Side-chain replacements in a minibinder against a winged helix protein

A phenylalanine on a loop of the target, a winged helix DNA-binding protein from Anaerolineae, lay between the second and third helices of a 63-residue minibinder. The binder's third helix continued across a largely nonpolar patch nearby, while its first helix reached toward the target's C-terminal region.

Target sequence: MTGLEPSREERVKAIHDAFIALMWISKRQFAHRLQAFGLTQPQFMTLATLTAHREACTMSDLIHVTFQDAPTMTGVIDRLVKMKLVERTRTETDRRVVLVQATPAGFELVKQIEEQTLCDATNGFASLTDEELSALEQLLRFILRMHLRRTLSSSEADLEAELEKLKLFGRDLIHYAKLEQDKMNSQESS

Starting binder: SDYDRLILAMFLQYLSIRENGPSSPKTKRLADLIRRLARKVGIKDNAEISDLYAFYFLLFRLQ

Predicted complex (target, then binder):
Amino acid sequence: MTGLEPSREERVKAIHDAFIALMWISKRQFAHRLQAFGLTQPQFMTLATLTAHREACTMSDLIHVTFQDAPTMTGVIDRLVKMKLVERTRTETDRRVVLVQATPAGFELVKQIEEQTLCDATNGFASLTDEELSALEQLLRFILRMHLRRTLSSSEADLEAELEKLKLFGRDLIHYAKLEQDKMNSQESS
Amino acid sequence: SDYDRLILAMFLQYLSIRENGPSSPKTKRLADLIRRLARKVGIKDNAEISDLYAFYFLLFRLQ
């Protein structure tokens, strides 16, 4: 069998393994990119959360919503403060409460990371032929449809209508997610 | 389908963070939902949840 043509099953497994490897490599490349900006993934997650909204928040709330533990968050905040990307404040009503907030430098750094990520993604596709790009788009659309079909769990006609809306993928994803969020909020008893 | 619901819950939490902030009760409830869904798909380690979410959080911000 050595040197022979691989079976269909062997090819499918190799493609599956390649997809897993690509996801792992993409996550590593993301971490390496952050390191070039002087950040770890926990530091980035914290800063990105703080720059998504302008109001300060407690360390406890930040730990809760970023899925970190208290020792990790303390070190993350200490580092971000040293880098002047985050600052600590206290409320006037209870000085025992420590709030954290991103600085203008923190907002700018996240913006730079976003811009670099888009630039790197564009360059990464430059080596693909049109045929390869079409195949990739078809595969990603297929995977998206399978995931959303299970998430939307409606009648088949309703599912197909929602999938058609999501073929505008990337343009209306935020709008679609808001519609699902509104449905969750309005369903108070059923 | 639990994995699909996990990614959607993360996106909904991102939207709540952006609109209401990290301290909002809605944002916190979504964090609890994310933990529950992660357990259902076999992700028990907070570090793994955080790494996965950080990657998607960047993608959500790029939208």

All structures were predicted, and each outcome came from comparing computed interfaces, with nothing measured. Every round applied replacements to the binder and judged the result against the parent, the best design up to that point.

1. D4E/Y53F changed Asp4 in the binder's first helix, which hydrogen-bonded to the target's His147, and Tyr53 in its third, which rested against the target's Met45 and Phe67. The pair was favored by the calculation and became the parent. Both new residues kept those contacts, and the binder's Gln13 gained a hydrogen bond to the backbone of the target's Val65. Shedding a hydroxyl may have suited the nonpolar surroundings of position 53, although neither replacement was tested alone.

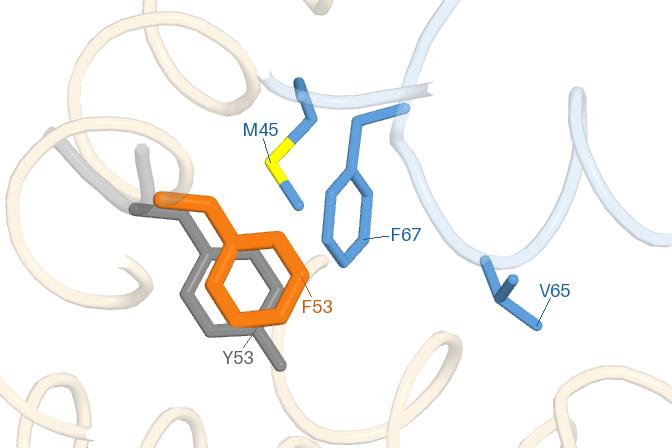
Y53F beside the target's Met45, Val65 and Phe67, with the old side chain gray, the new one orange and target residues blue. These views use one predicted model apiece and draw its polar contacts as dashes; the text follows the consensus of the predictions, so the two can differ.

2. L15M/A54R/L58M replaced Leu15, which touched the target's Ile174, and two third-helix residues: Ala54, against the target's Phe30 and Met45, and Leu58, against its Phe30, Phe44 and Thr117. The calculation disfavored the set. Met15 found no lasting partner, Arg54 traded the target's Phe30 for Pro42, and Met58 lost its contact with Thr117. A long, charged arginine was probably a poor match for the tight, nonpolar space that alanine had occupied.

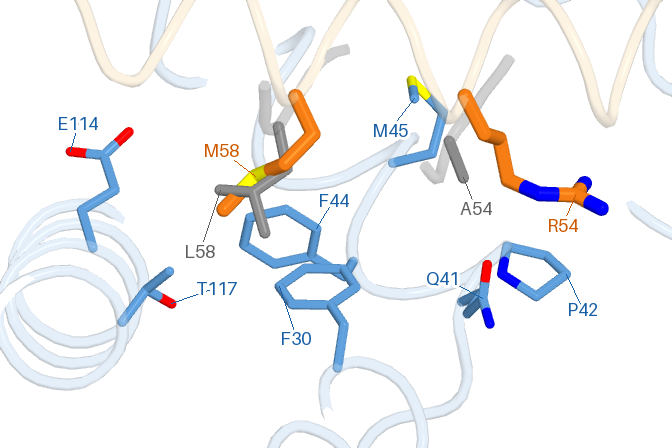
L58M and A54R with the target's Phe30, Gln41, Pro42, Phe44, Met45, Glu114 and Thr117.

3. N20G/N46I involved two binder asparagines that only grazed the target, at His53 and Phe67 respectively. The calculation was essentially indifferent, and the parent was retained. Gly20 remained peripheral, while Ile46 settled against the target's Phe67 and Gln68. Added nonpolar contact at this edge brought no evident benefit.

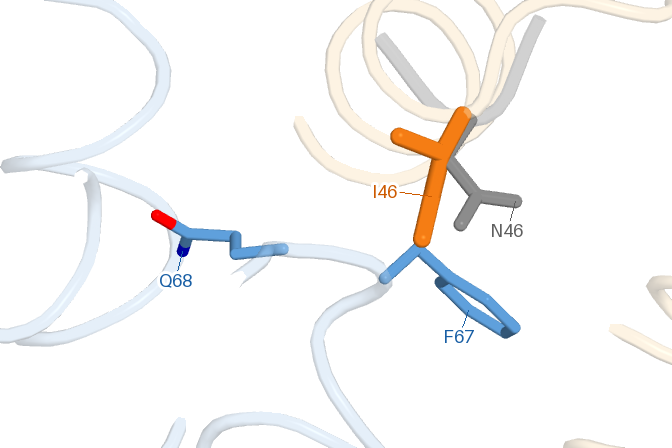
N46I next to the target's Phe67 and Gln68.

4. R35F/F55L altered Arg35 in the second helix, which hydrogen-bonded to the backbone of the target's His64 and lay against Phe67, and Phe55 in the third, which covered the target's Met23, Ser26, Lys27 and Phe30. This variant was disfavored. Phe35 could not donate the hydrogen bond and scarcely reached the target's Phe67, while the smaller Leu55 kept only Phe30. Either loss could have explained the result.

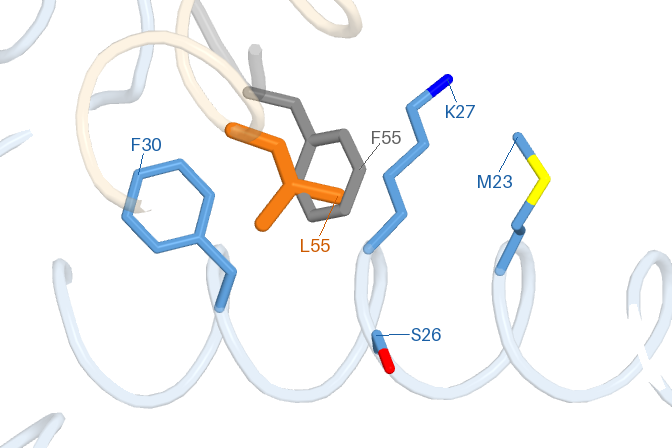
F55L facing the target's Met23, Ser26, Lys27 and Phe30.

5. I7F/F11Y/N46D changed Ile7, which had no stable target contact, Phe11, which lay on the target's Leu173 and Ile174, and Asn46, at the fringe of its Phe67. The calculation favored the combination, making it the new parent. Phe7 still lacked a steady partner, Tyr11 kept only the target's Leu173, and Asp46 now leaned on Phe67. The binder's Arg61 also gained a hydrogen bond to the target's Thr51. These small shifts did not clearly explain the gain.

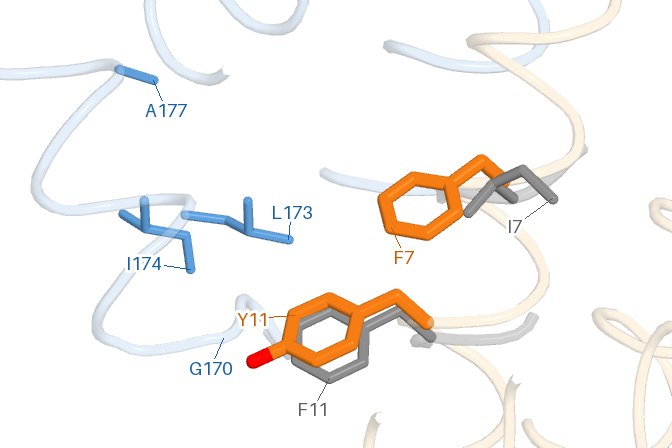
F11Y and I7F near the target's Gly170, Leu173, Ile174 and Ala177.

6. E4N/R5L removed two charges from the first helix, where Glu4 touched the target's His147 and hydrogen-bonded to Thr151, and Arg5 hydrogen-bonded to the target's Ser154 and touched Leu159. No preference emerged, so the parent stood. Asn4 bonded to the target's Thr151 and His147 backbone, and Leu5 rested on Thr151. This end of the binder apparently had more than one workable arrangement.

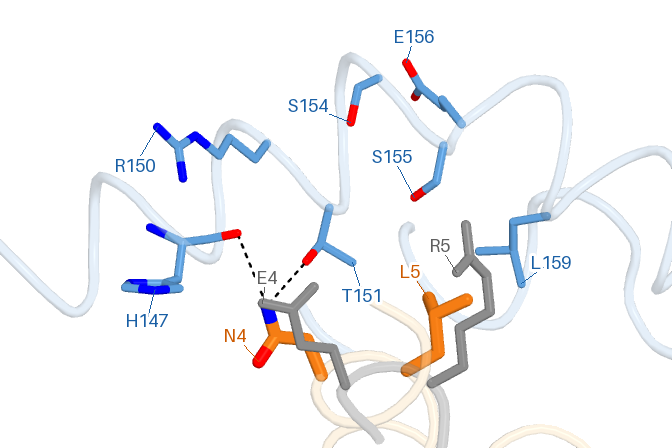
R5L and E4N with target residues including His147, Thr151, Ser154 and Leu159.

7. K28R/F53V replaced Lys28 in the second helix, which formed a salt bridge with the target's Asp61 and a backbone hydrogen bond to His64, and Phe53, which lay against the target's Met45 and Phe67. The pair was neutral in the calculation and was not adopted. Arg28 preserved both polar links, and Val53 reached the same partners as phenylalanine. Position 53 therefore seemed not to require a ring.

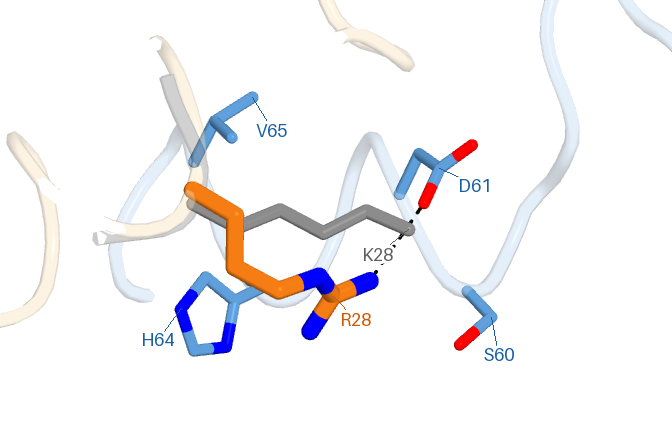
K28R beside the target's Ser60, Asp61, His64 and Val65.

8. R61F/L62Y changed the end of the third helix. Arg61 had hydrogen-bonded to the target's Thr51 and Ala48 backbone and formed a salt bridge with Glu114, while Leu62 touched the target's Glu114, Thr117 and Leu118. The calculation strongly disfavored this pair. Phe61 lay against the target's Ala52, Val110 and Glu114 but made none of the polar links, and Tyr62 no longer reached Glu114. Leaving that carboxylate beside a ring, without its positive partner, was a likely cost.

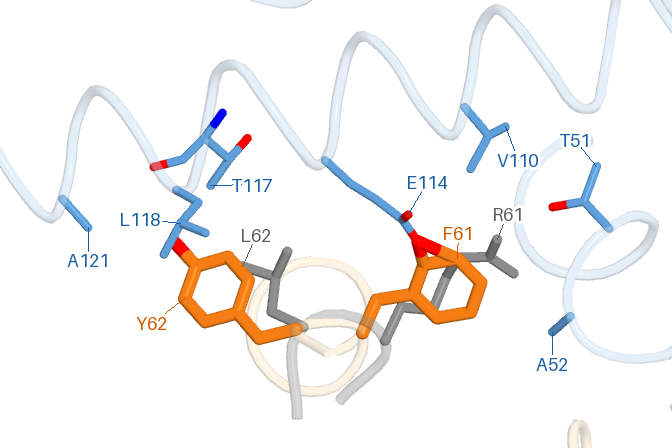
R61F and L62Y among target residues including Thr51, Ala52, Val110, Glu114, Thr117 and Leu118.

9. E4Q/R5F/D46I revisited Glu4, by the target's His147 and Thr151, Arg5, by its Ser154 and Leu159, and Asp46, on its Phe67. The set was disfavored by the calculation. Gln4 kept the bond to the target's Thr151 but left His147, Phe5 made only glancing contact, and Ile46 stayed on Phe67. Farther away, the binder's Ala54, Phe55 and Leu58 each lost some nonpolar contact, suggesting a less snug fit of the third helix.

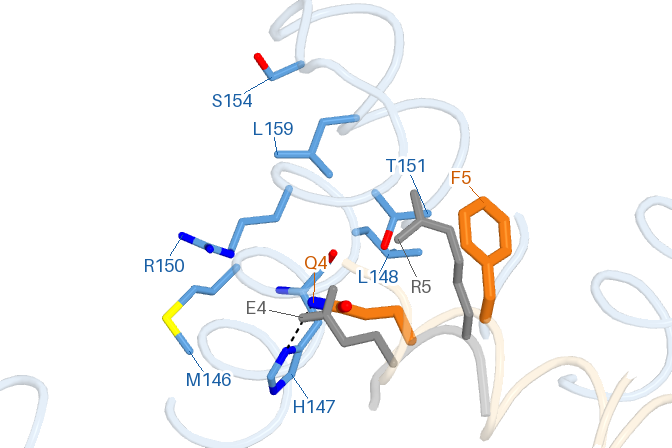
E4Q and R5F with target residues including His147, Thr151, Ser154 and Leu159.

10. L15I/I49L exchanged isomers at Leu15, which had no persistent target contact in this parent, and Ile49, which touched the target's Phe67. The calculation barely distinguished the variant from the parent, which was kept. Ile15 remained unengaged and Leu49 still met the target's ring, so the exact branching seemed unimportant.

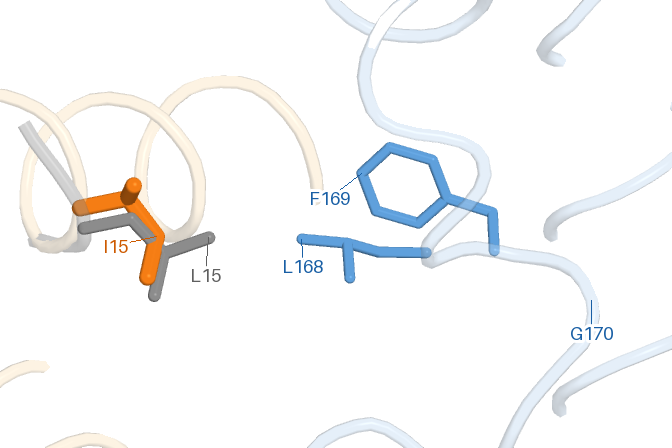
L15I near the target's Leu168, Phe169 and Gly170.

11. S50M/L52E altered two third-helix residues: Ser50, which hydrogen-bonded to the backbone of the target's Thr66 and touched Phe67, and Leu52, which just brushed the target's Lys27. Favored by the calculation, this design became the parent. Met50 gave up the hydrogen bond but spread across the target's Pro42, Met45 and Phe67, and Glu52 formed a salt bridge with Lys27. Each side chain matched the chemistry opposite it, and either or both may have contributed.

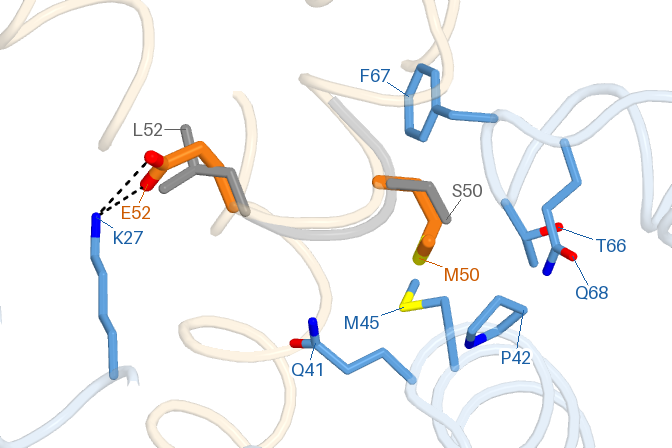
S50M and L52E with target residues including Lys27, Pro42, Met45, Thr66 and Phe67.

12. R35V/A54F replaced Arg35, the hydrogen-bond donor to the target's His64 backbone, and Ala54, which faced the target's Phe30 and Met45. The calculation disfavored the pair. Val35 touched the target's Phe67 but lacked the bond. Phe54 additionally reached the target's Leu34, Gln41 and Phe44, yet the binder's Leu58 lost contact with the target's Ile113. The ring may have displaced its helix slightly, though the missing bond was an equally plausible cause.

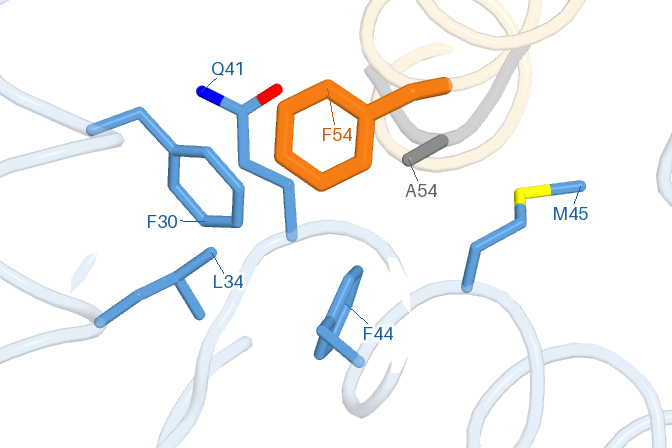
A54F amid the target's Phe30, Leu34, Gln41, Phe44 and Met45.

13. E52D/A54F/R61K changed Glu52, paired with the target's Lys27, Ala54, against its Phe30 and Met45, and Arg61, linked to its Ala48, Thr51 and Glu114. This combination was disfavored. Asp52 and Lys61 kept their salt bridges, but lysine did not reproduce arginine's hydrogen bonds. Phe54 again made broad contact while the binder's Leu58 lost the target's Ile113, and this time Phe55 also lost the target's Phe30. The recurrence pointed to crowding at position 54.

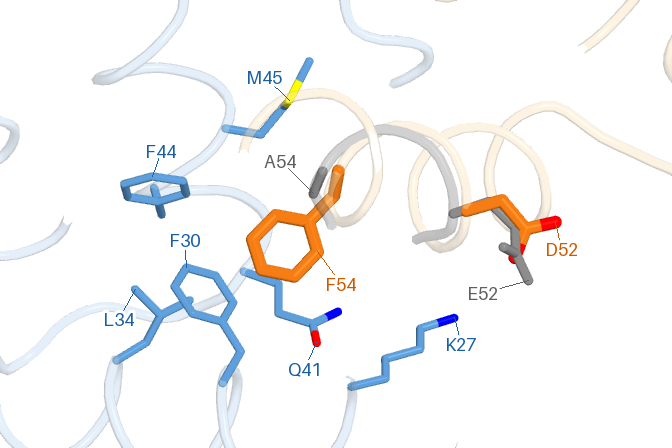
A54F and E52D with the target's Lys27, Phe30, Leu34, Gln41, Phe44 and Met45.

14. E19K/L62M reversed the charge of Glu19, which hardly met the target's His53, and replaced Leu62, which lay on the target's Glu114, Thr117 and Leu118. The outcome was about even, leaving the parent in place. Lys19 stayed at the margin, and Met62 kept all of leucine's partners, as might be expected of a flexible nonpolar chain of similar size.

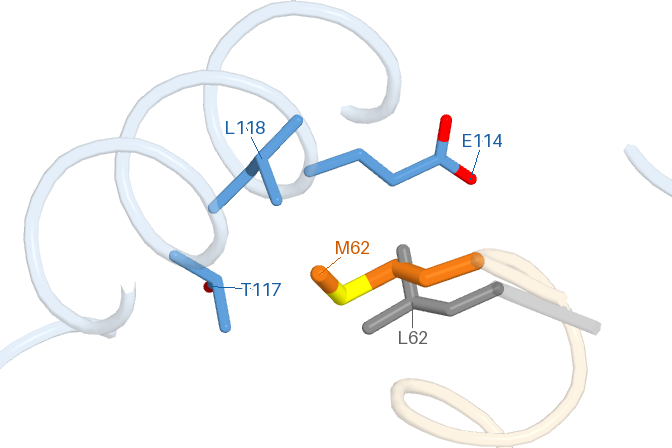
L62M against the target's Glu114, Thr117 and Leu118.

15. R18M/A31M/L33K changed Arg18, whose backbone hydrogen-bonded to the target's His53, and two second-helix residues, Ala31 against the target's Val65 and Phe67 and Leu33 against its Met184. The set was heavily disfavored by the calculation. Met18 kept the backbone bond and touched the target's Ala52, Met31 added His64, and Lys33 lost steady contact. The binder's Gln13 also came away from the target's Val65 and Phe67. Bulk at position 31 may have pushed that stretch of the target away, although the charge at 33 could also have been costly.

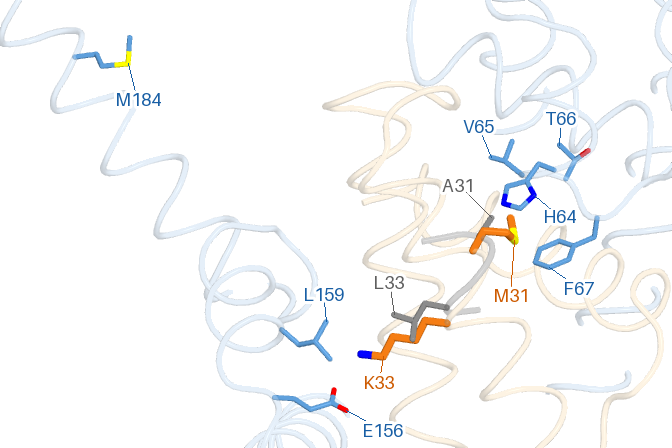
A31M and L33K with target residues including His64, Val65, Phe67 and Met184.

16. L8D/K28R/L58V replaced Leu8, on the target's Tyr176, Lys28, paired with its Asp61, and Leu58, seated among its Phe30, Phe44, Ile113, Glu114 and Thr117. The calculation disfavored the variant. Asp8 left the target's tyrosine, Arg28 kept the salt bridge, and the shorter Val58 fell short of the target's Ile113. Since K28R had been tolerated in round 7, the lost leucines were the likelier causes.

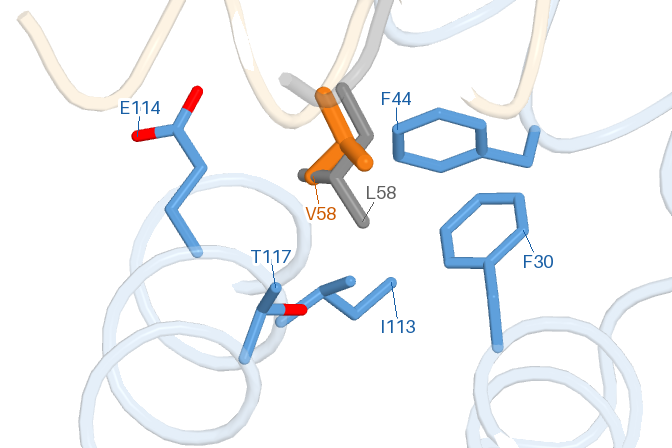
L58V with the target's Phe30, Phe44, Ile113, Glu114 and Thr117.

17. E4Q/E19Q/F57Y altered Glu4, by the target's His147 and Thr151, Glu19, at the edge of its His53, and third-helix Phe57, on its Met45, Ala48 and Thr49. These replacements were disfavored. Gln4 hydrogen-bonded to both of its partners and Gln19 stayed marginal, but Tyr57 lost the target's Thr49, and the binder's Arg61 lost its bond to the target's Thr51. The hydroxyl may have unsettled a close fit, though E4Q had also appeared in the disfavored round 9.

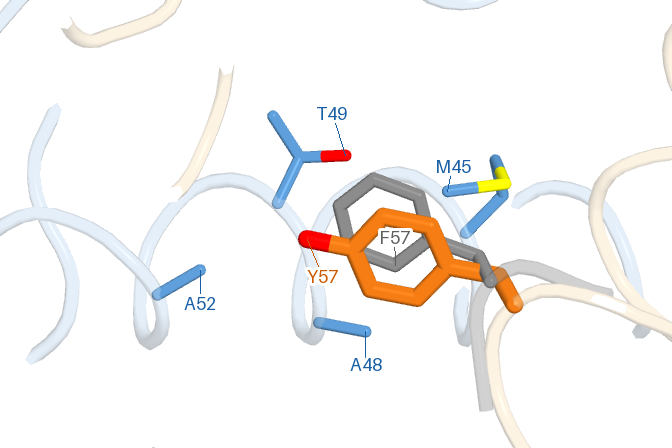
F57Y beside the target's Met45, Ala48, Thr49 and Ala52.

The best design overall arose in round 11 and carried D4E/I7F/F11Y/N46D/S50M/L52E/Y53F. The calculation favored it over the starting binder by a wide margin, and its interface was predicted with confidence.

Final binder: SDYERLFLAMYLQYLSIRENGPSSPKTKRLADLIRRLARKVGIKDDAEIMDEFAFYFLLFRLQ

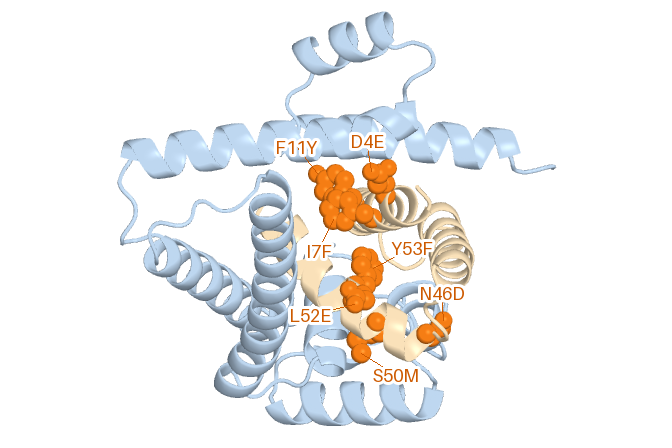
The final complex, with the target pale blue, the binder pale orange and side chains that differ from the start as orange spheres.

The predictions favored a closely fitted nonpolar core, although grouped replacements left each position's role an inference. Around the target's Phe67 and Met45, they favored methionine at binder position 50 and accepted leucine or isoleucine at 49 and phenylalanine or valine at 53. Along the surface lined by the target's Phe30, Phe44 and Thr49, they preferred phenylalanine at binder positions 55 and 57 and leucine at 58, with leucine or methionine at 62. Positions 31 and 54 fared best as alanine, and Leu8 and Leu33 supplied outlying nonpolar contacts.

Around that core, the predictions favored specific polar partners: arginine at binder position 61 for the target's Ala48, Thr51 and Glu114, arginine at 35 for its His64 backbone, lysine or arginine at 28 for its Asp61, and glutamate at 52 for its Lys27. Glutamate or asparagine served at position 4. The changes to avoid were enlarging the two alanines, shrinking residues 55 or 58, placing charges at 8 or 33, and giving up the hydrogen bonds of Arg35 or Arg61, even for added nonpolar contact.